# Shaping a minibinder against a LysR family substrate-binding protein

The starting design is an 88-residue minibinder that lays a helix, a long loop and a pair of strands against the substrate-binding protein of a LysR family transcriptional regulator from Bacillus haynesii.

Target sequence: MENDRLAIRPILTEPLFLAIPNERENWMTGQLRKLMDSVRPNAEKIPLALKTAEDVPFILLKEGYSFRRIVLDLCAEEGFQPKVTFKTSSIETAQSLVEHGMGVTVVPRMVMRQGSDKIVYVPLQSDPSRTLVFAYPETCYLSRAARAFMETAKKNQTSMYEEV

Starting binder sequence: SLFSLLIRTLRELRPELRREGVSDAQIDAQIDRLRRARAAARSGRATPATSEADVAVPFSFPDPDGNERSVVRSDVDSDGAAEAFRRH

This is the structural model for those sequences.
């Protein structure tokens, strides 16, 4: 059998946010309700503890997605398991459900909807992040072309945020 | 999107990839693969391999002997990504 070990090359690290409907919902209580009573829709918002969402409807990706595990691990680190009311196959669908008031979800910065007035993206106190990587078998020889591609992708990730 | 980032990267590097022996056909095939994955993610028909949340896009470039032994995947995870990636 081949060596199961992978070589890992980071591309970028990005913060994760709690995506919340921009309208008051009956299930919003405590700090979440105080946040929604603010008249400042764009975030100079103080970061929120993820545990604040322990009893609210949570939207997650289906089993088999690694990002689902990332979010569940964050919740476990805060000492709770989310009340999962919807499972989706994409973060885009999850955000549509948030927009319609069906719950909250965690999203990486890269996939946040630009210019939305229907979703509030709240930073989290633990400052969680995810790291996108290139991964390949440890025994794999990387051509000069493959190395150049990886290096250039890392340079190009910076320009992804210039339009924000 | 990650797909858009990778597509732009391939286009920008086309001259360098040619100098390393990668054909335009190989480059265009990889761009087309990424375009299809991006479309699937946008339409809500994504699978774990094509979702913006998880991306496992196989890349292979010929080595100096023309063999395609290098496989590069872009996977999404926290700093513990290596263990999650091994499930594929």
């Amino acid at each position: 059998m081949e060596n199961d070990r992978l070589a890992i090359r980071p591309i970028l690290t990005e913060p994760l946010f709690l995506a919340i409907p921009n309208e008051r919902e009956n299930w919003m209580t405590g700090q979440l309700r105080k946040l929604m009573d603010s008249v400042r829709p764009n975030a100079e918002k103080i970061p929120l503890a993820l545990k604040t969402a322990e009893d609210v409807p949570f939207i997650l990706l289906k089993e088999g997605y690694s990002f689902r595990r990332i979010v569940l691990d964050l919740c476990a680190e805060e000492g709770f398991q989310p009340k999962v009311t919807f499972k989706t196959s994409s973060i885009e669908t999850a955000q549509s459900l948030v927009e319609h008031g069906m719950g909250v979800t965690v999203v990486p910065r890269m996939v946040m909807r630009q210019g939305s007035d229907k979703i509030v993206y709240v930073p989290l106190q633990s400052d969680p992040s995810r790291t996108l990587v290139f991964a390949y078998p440890e025994t794999c020889y990387l051509s000069r072309a493959a190395r150049a591609f990886m290096e250039t992708a890392k340079k190009n990730q910076t320009s992804m945020y210039e339009e924000v | 999107s990650l797909f858009s980032l990778l597509i732009r990267t391939l286009r920008e590097l086309r001259p360098e990839l040619r100098r390393e022996g990668v054909s335009d056909a190989q480059i265009d095939a990889q761009i087309d693969r990424l375009r299809r994955a991006r479309a699937a993610a946008r339409s809500g028909r994504a699978t774990p391999a094509t979702s913006e949340a998880d991306v496992a896009v196989p890349f292979s470039f010929p080595d100096p002997d023309g063999n395609e032994r290098s496989v590069v995947r872009s996977d999404v995870d926290s700093d513990g990504a290596a263990e999650a990636f091994r499930r594929h």

The binder's first helix does much of the packing. Its L6, T9, L10 and L13 gather around target F149, while T9 and E12 hydrogen bond to target N156 and E20 forms a salt bridge with target R144. Binder F59 and F61 reach the same target helix from the first strand. In the long loop, binder A53 rests on target I91 and D54 hydrogen bonds to target S66. The second strand is lightly attached, with V72 against target F134.

All structures here are predictions, and designs are ranked by a computational score, not by experiment. Every edit is to the binder, and each variant is compared with the best design so far.

## 1. V22L and R73M

Binder V22, in a loop, grazed target A145, and R73 on the second strand barely reached target V133 and A135. L22 makes no steady contact, while M73 packs on target V133 and pairs with its backbone. Elsewhere, binder R8 gains a salt bridge to target E162 and binder T9 loses its hydrogen bond. The variant ranked about the same, perhaps because gains and losses offset each other.

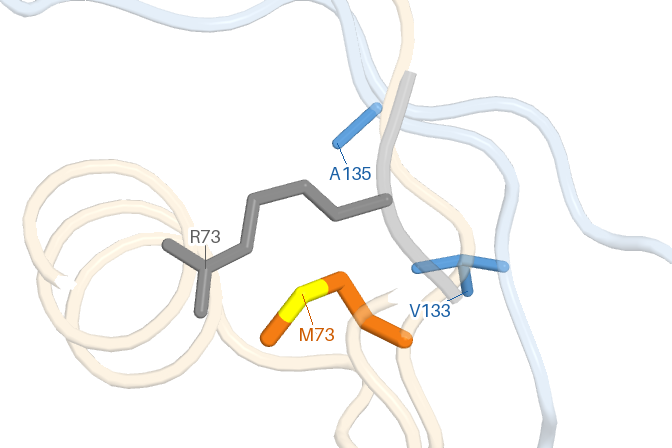
R73M near target V133 and A135, with the old binder laid onto the new pose; in all close-ups, old side chains are gray, new ones orange and target residues blue. Only one of the repeated predictions is pictured each time, with dashes for its possible hydrogen bonds; the discussion ignores those that don't recur across predictions.

## 2. L2I and D75P

Binder L2, at the start of the first helix, only brushed target M110 and L132, and D75 on the second strand skimmed target T131 to V133. Now I2 packs on target M110 and L132, and P75 on target I11. This ranked better and became the new best. Both edits add nonpolar packing, and proline also removes a charge beside hydrophobic residues, so either could be responsible.

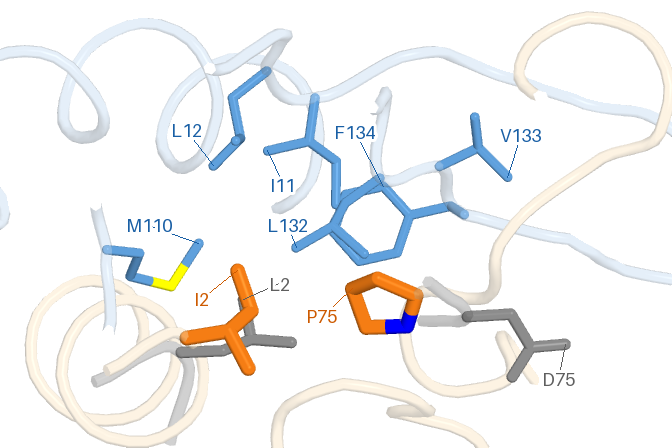
D75P and L2I among target I11, L12, M110, L132, V133 and F134.

## 3. E52Y and F85W

Binder loop residue E52 lay at the edge of target V111 and R130, while F85, in the third helix, had no consistent partner in the current best. Y52 finds no lasting contact, but W85 packs on target L6 and P137, and binder V72 reaches target F149. The design ranked worse. The added contacts do not explain the drop.

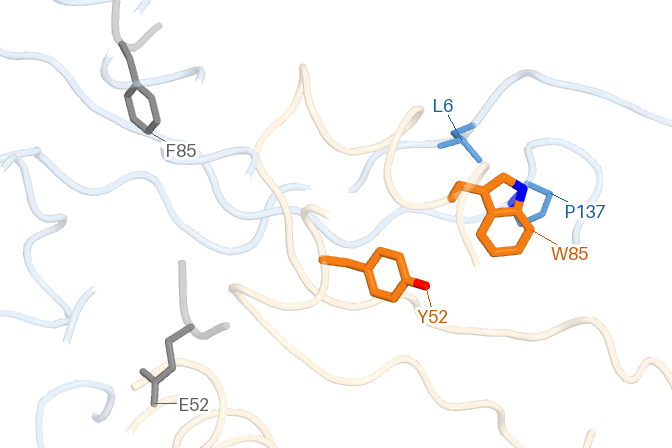
F85W and E52Y with target L6 and P137, the old binder laid onto the new pose.

## 4. T9N and D54F

Binder T9 sat against target F149, T152 and A153 while hydrogen bonding to target N156. Binder D54 packed on target Y65 and S66 and bonded to the serine's backbone and side chain. With both replaced, there was no confident pose, and the variant ranked worse. Phenylalanine cannot reproduce aspartate's hydrogen bonds, and asparagine lacks threonine's methyl group, so either change may have removed an anchor.

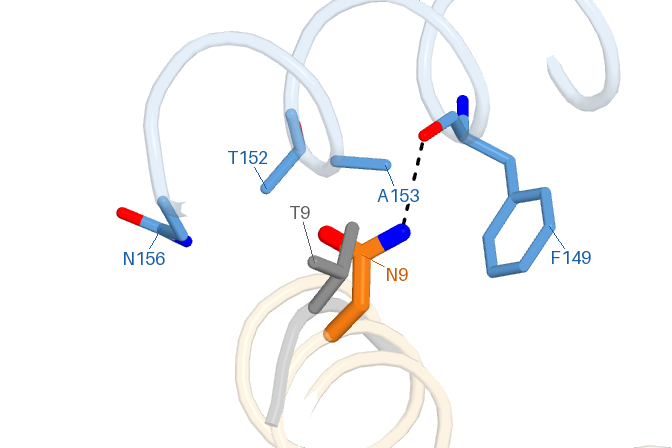
T9N with target F149, T152, A153 and N156.

## 5. A53Q

In the binder's long loop, A53 packed on target F67 and I91, with its backbone bonded to target R130. Glutamine lies against target S66 instead, and binder I2 slips off target M110. The ranking was about the same. The loop may be able to accommodate a longer neutral side chain, though it is unclear why the lost contacts cost so little.

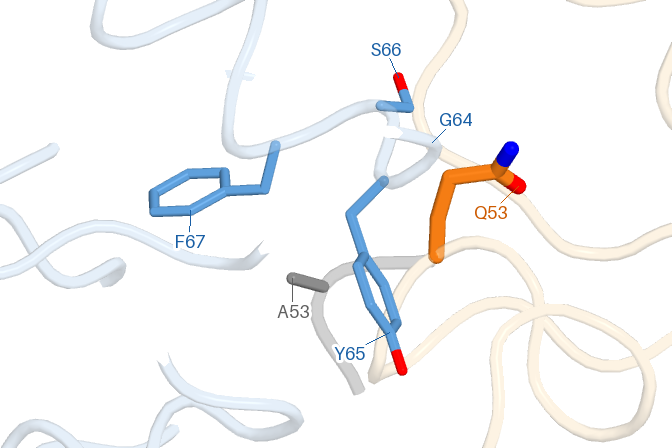
A53Q beside target G64, Y65, S66 and F67, the old binder laid onto the new pose.

## 6. S1Y and T47F

The binder's terminal S1 barely met target M110 and M160, and its loop residue T47 grazed target Y65. With aromatic rings at both positions, the binder could not be placed confidently, and it ranked far worse. Neither old residue contributed much directly, so the likelier trouble is added bulk or an altered loop shape, from one edit or both.

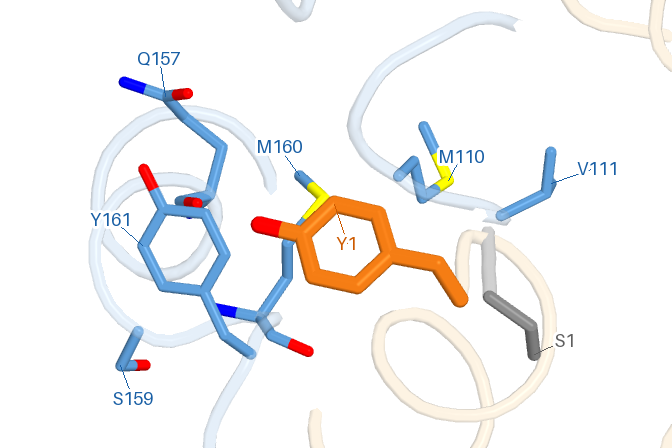
S1Y with target M110, V111, Q157, S159, M160 and Y161, the variant laid onto the earlier design's pose.

## 7. D54T and F61I

Binder D54 held the loop to target Y65 and S66, and F61 on the first strand covered target A145 and A146. In the variant the pose shifts, leaving T54 barely touching target V133 and A135, and I61 just reaching target Y141. It ranked worse. Losing the carboxylate, the ring or both probably removed what kept the binder in register.

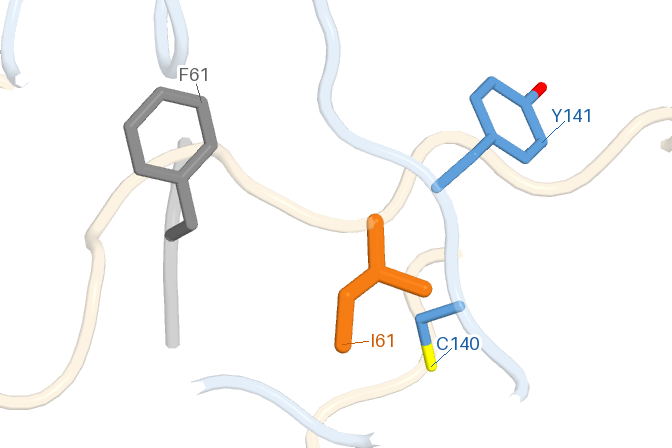
F61I near target C140 and Y141, the old binder laid onto the new pose.

## 8. R69T

Binder R69, on the second strand, made only glancing contact with target C140. Threonine is similarly loose, near target A135 and Y136. Binder R8 picks up a hydrogen bond to the backbone of target S159, while binder I2 leaves target M110. The design ranked about the same, which suggests that arginine's length and charge were contributing little here.

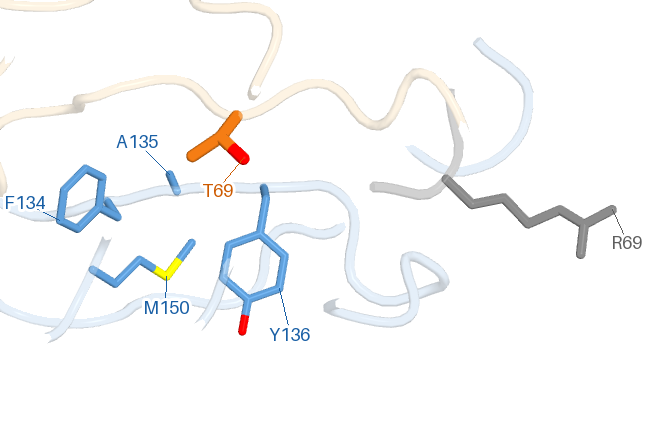
R69T with target F134, A135, Y136 and M150, the old binder laid onto the new pose.

## 9. L10F and P48E

Binder L10 packed on target F149 from the first helix, and loop residue P48 on target Y65. F10 keeps that partner, but E48 has no steady one. The pose shifts, bringing binder D77 into a salt bridge with target R130 and breaking the bond from binder T9 to target N156. This ranked about the same, plausibly because the hydrophobic contact survives while polar contacts are traded.

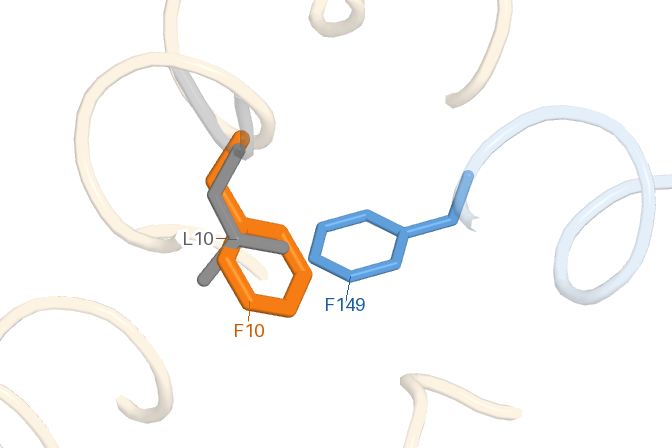
L10F against target F149.

## 10. T9Q and F85W

Binder T9 was nestled against target F149, T152, A153 and N156, whereas F85 had no stable contact. The variant gave no reliable pose from which to read contacts, and it ranked far worse. Glutamine may be too long and polar for the close approach of the two helices. However, W85 also appeared in a lower-ranked design in trial 3, so it may share the responsibility.

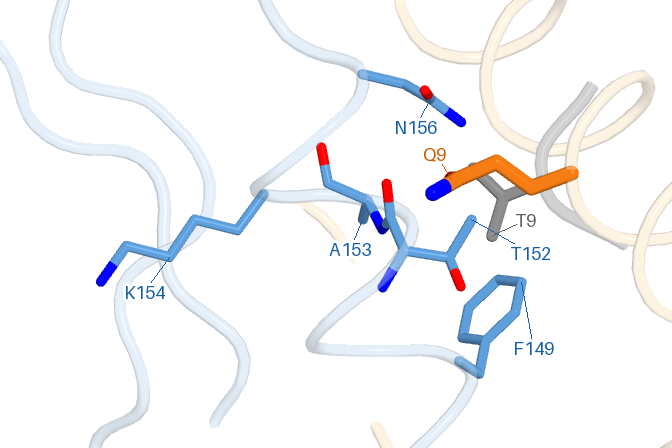
T9Q with target F149, T152, A153, K154 and N156.

## 11. S1F and E52W

Binder S1 lightly touched target M110 and M160, as E52 did target V111 and R130. No confident pose emerged for the aromatic replacements, and the design ranked far worse. Together with trials 3 and 6, this suggests that large rings fit poorly near target M110 and V111, although neither binder position was changed alone.

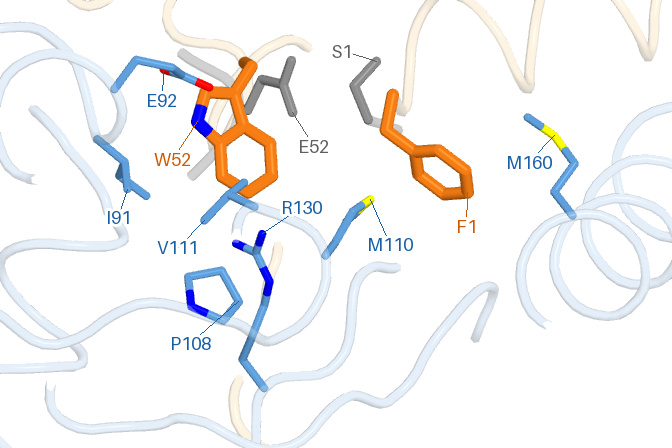
E52W and S1F with target I91, E92, P108, M110, V111, R130 and M160.

## 12. I2V and L13R

On the binder's first helix, I2 packed on target M110 and L132, and L13 on target A148, F149 and T152. The shorter V2 retains only target M110, and R13 only target T152. The ranking stayed about the same despite the thinner packing. Arginine's aliphatic stem may partly stand in for leucine while its charge remains in solvent.

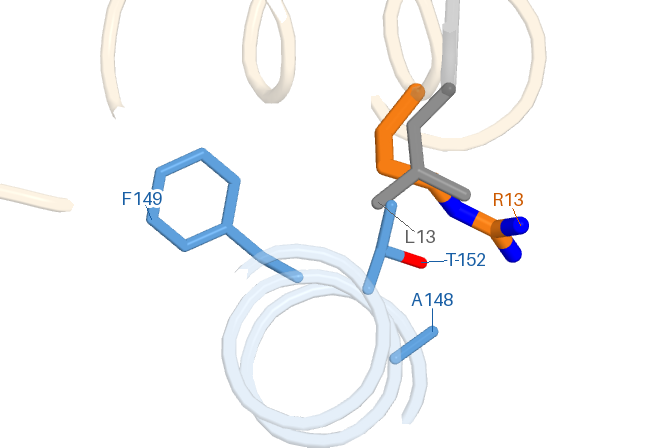
L13R beside target A148, F149 and T152.

## 13. L6G and A81G

Binder L6 bridged target F134 and F149, while A81, in the third helix, had no regular contact with the target. The double glycine variant had no confident placement and ranked far worse. Removing the leucine side chain probably leaves a hole in the hydrophobic packing. Glycine also favors helices poorly, so either edit could unsettle the binder's own fold.

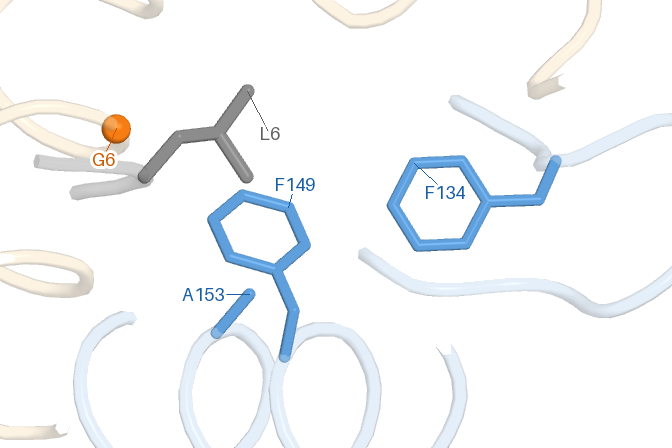
L6G with target F134, F149 and A153.

## 14. A46S and F61E

The backbone of binder loop residue A46 bonded to target Y65, and F61 lay over target A145 and A146. S46 keeps that bond and adds one to the backbone of target S89. E61 packs on target S143, which also bonds to the backbone of binder F59. The design ranked worse. As in trial 7, position 61 has left the alanines, and new polar contacts may not repay that loss of nonpolar cover.

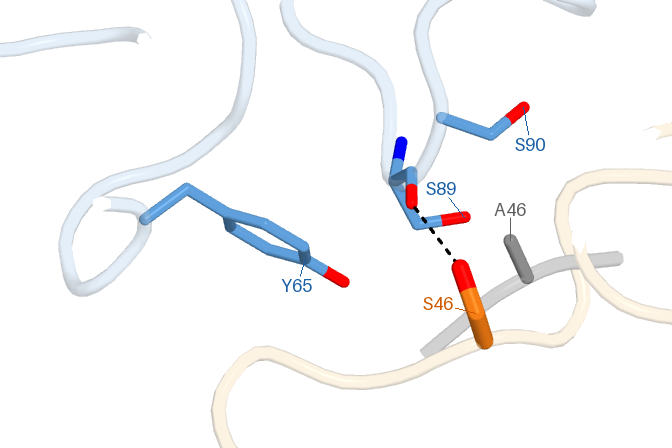
A46S with target Y65, S89 and S90.

## 15. R73V

In the current best, binder R73 met the target through a backbone hydrogen bond with A135. Valine packs on target I11 and F134. Nearby, binder V71 takes over from V72 on target F134 and binder R69 settles on target C140, while the backbone of binder E52 bonds to target R130. This single edit ranked far better and became the new best.

Valine favors strand geometry and offers a compact nonpolar surface to a hydrophobic patch, which probably seats the whole strand better. Methionine, tried alongside V22L in trial 1, brought no such rise, so shape may matter as well as removing the charge.

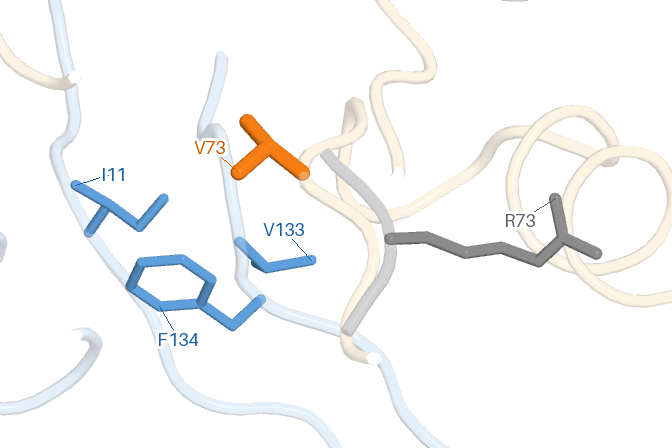
R73V with target I11, V133 and F134, the old binder laid onto the new pose.

## 16. T9I and V72I

Binder T9 combined packing on target F149, T152 and A153 with a hydrogen bond to N156, and binder V72 paired with the backbone of target A135. The isoleucines preserve the packing and pairing, but I9 cannot make the hydrogen bond. Binder L5 also leaves target Q157, and binder V71 leaves target L142.

The variant ranked far worse. The missing bond alone is an unlikely explanation, since trials 1 and 9 lost it without falling. Extra bulk at either closely fitted position may matter too.

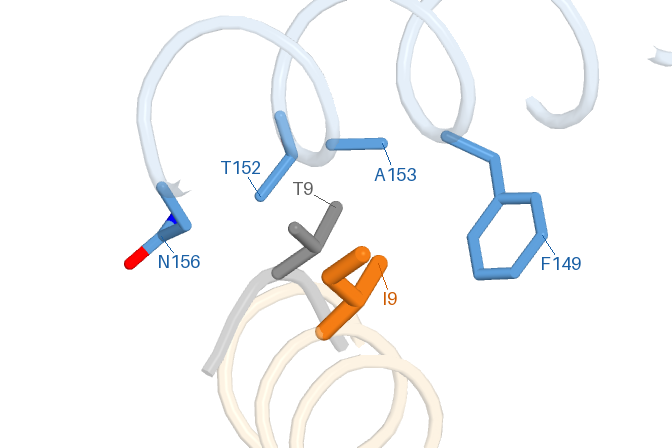
T9I with target F149, T152, A153 and N156.

## 17. R69S and F85L

Binder R69 rested on target C140, and F85 by now packed on target L6, A135, Y136 and P137. S69 hydrogen bonds to the backbone of target Y141 and S143 and packs on target L142, while L85 keeps target Y136 and P137. Binder L6 loses target F149, and binder V71 loses target L142.

This ranked better and became the new best. A small hydroxyl-bearing side chain may let the strand approach the target's loop closely. Threonine made no such bonds in trial 8, on an earlier design, and serine's effect cannot be separated from leucine's.

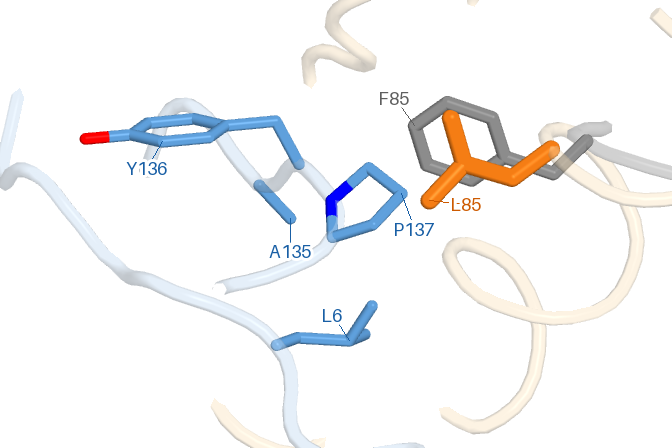
F85L with target L6, A135, Y136 and P137.

## 18. A53D and V73E

Binder A53 lay against target F67 and I91, and V73 against target I11 and F134. With acids at both positions, no confident pose was predicted, and the design ranked far worse. Each edit points a carboxylate at a hydrophobic patch, where shedding its water would be costly, so either could account for the fall.

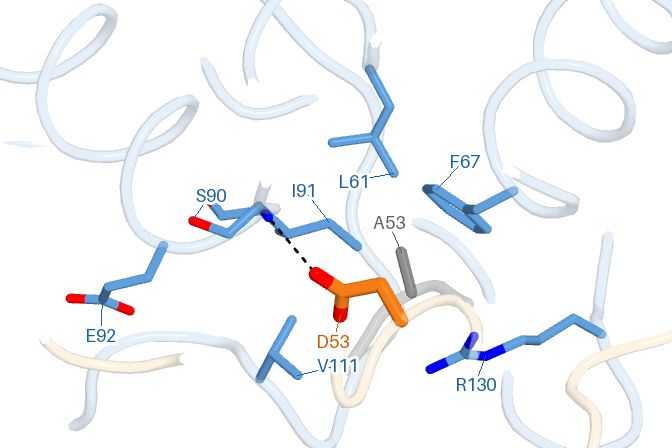
A53D with target L61, F67, S90, I91, E92, V111 and R130.

## The best design and what this target wants

The design from trial 17 is the overall best. It carries L2I, R69S, R73V, D75P and F85L, has a confident predicted interface and ranked far better than the start.

Final binder sequence: SIFSLLIRTLRELRPELRREGVSDAQIDAQIDRLRRARAAARSGRATPATSEADVAVPFSFPDPDGNESSVVVSPVDSDGAAEALRRH

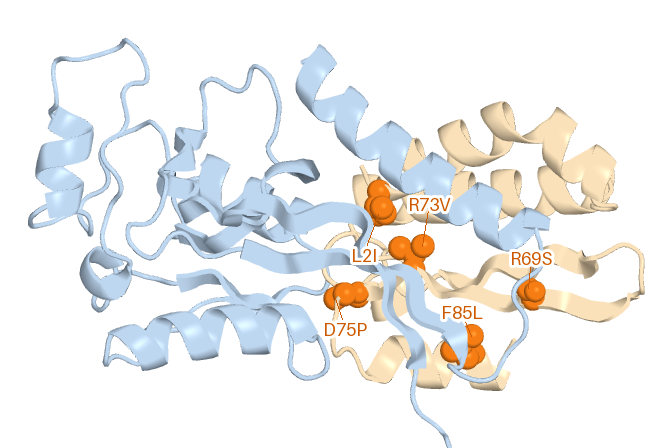
The whole final complex, with the target pale blue, the binder pale orange and side chains that differ from the start as orange spheres.

The predictions favor nonpolar cover over the target helix from A145 to A153, supplied by binder T9, L10, L13, L17, F59 and F61. Small, hydroxyl-bearing threonine appears to suit position 9, and an aromatic ring position 61. Every variant replacing either ranked lower, though each also carried a second edit. Positions 10 and 13 seem more tolerant.

They also favor a second strand whose backbone pairs with the target's, with binder V72, S74 and V76 opposite target A135, V133 and T131. Valine at binder position 73, facing target I11 and F134, has the clearest support of any edit. Binder I2, S69, P75 and L85 fit well but arrived in pairs. In the long loop, the favored arrangement is an uncharged residue at 53 and an aspartate at 54 that hydrogen bonds to target S66 and F67.

The changes to avoid, judging from paired edits, are acids facing hydrophobic patches at binder positions 53, 61 and 73, glycine within the helices, and large rings at 1, 47, 52 and 54. On this surface, compact side chains matched to their surroundings generally ranked above added bulk.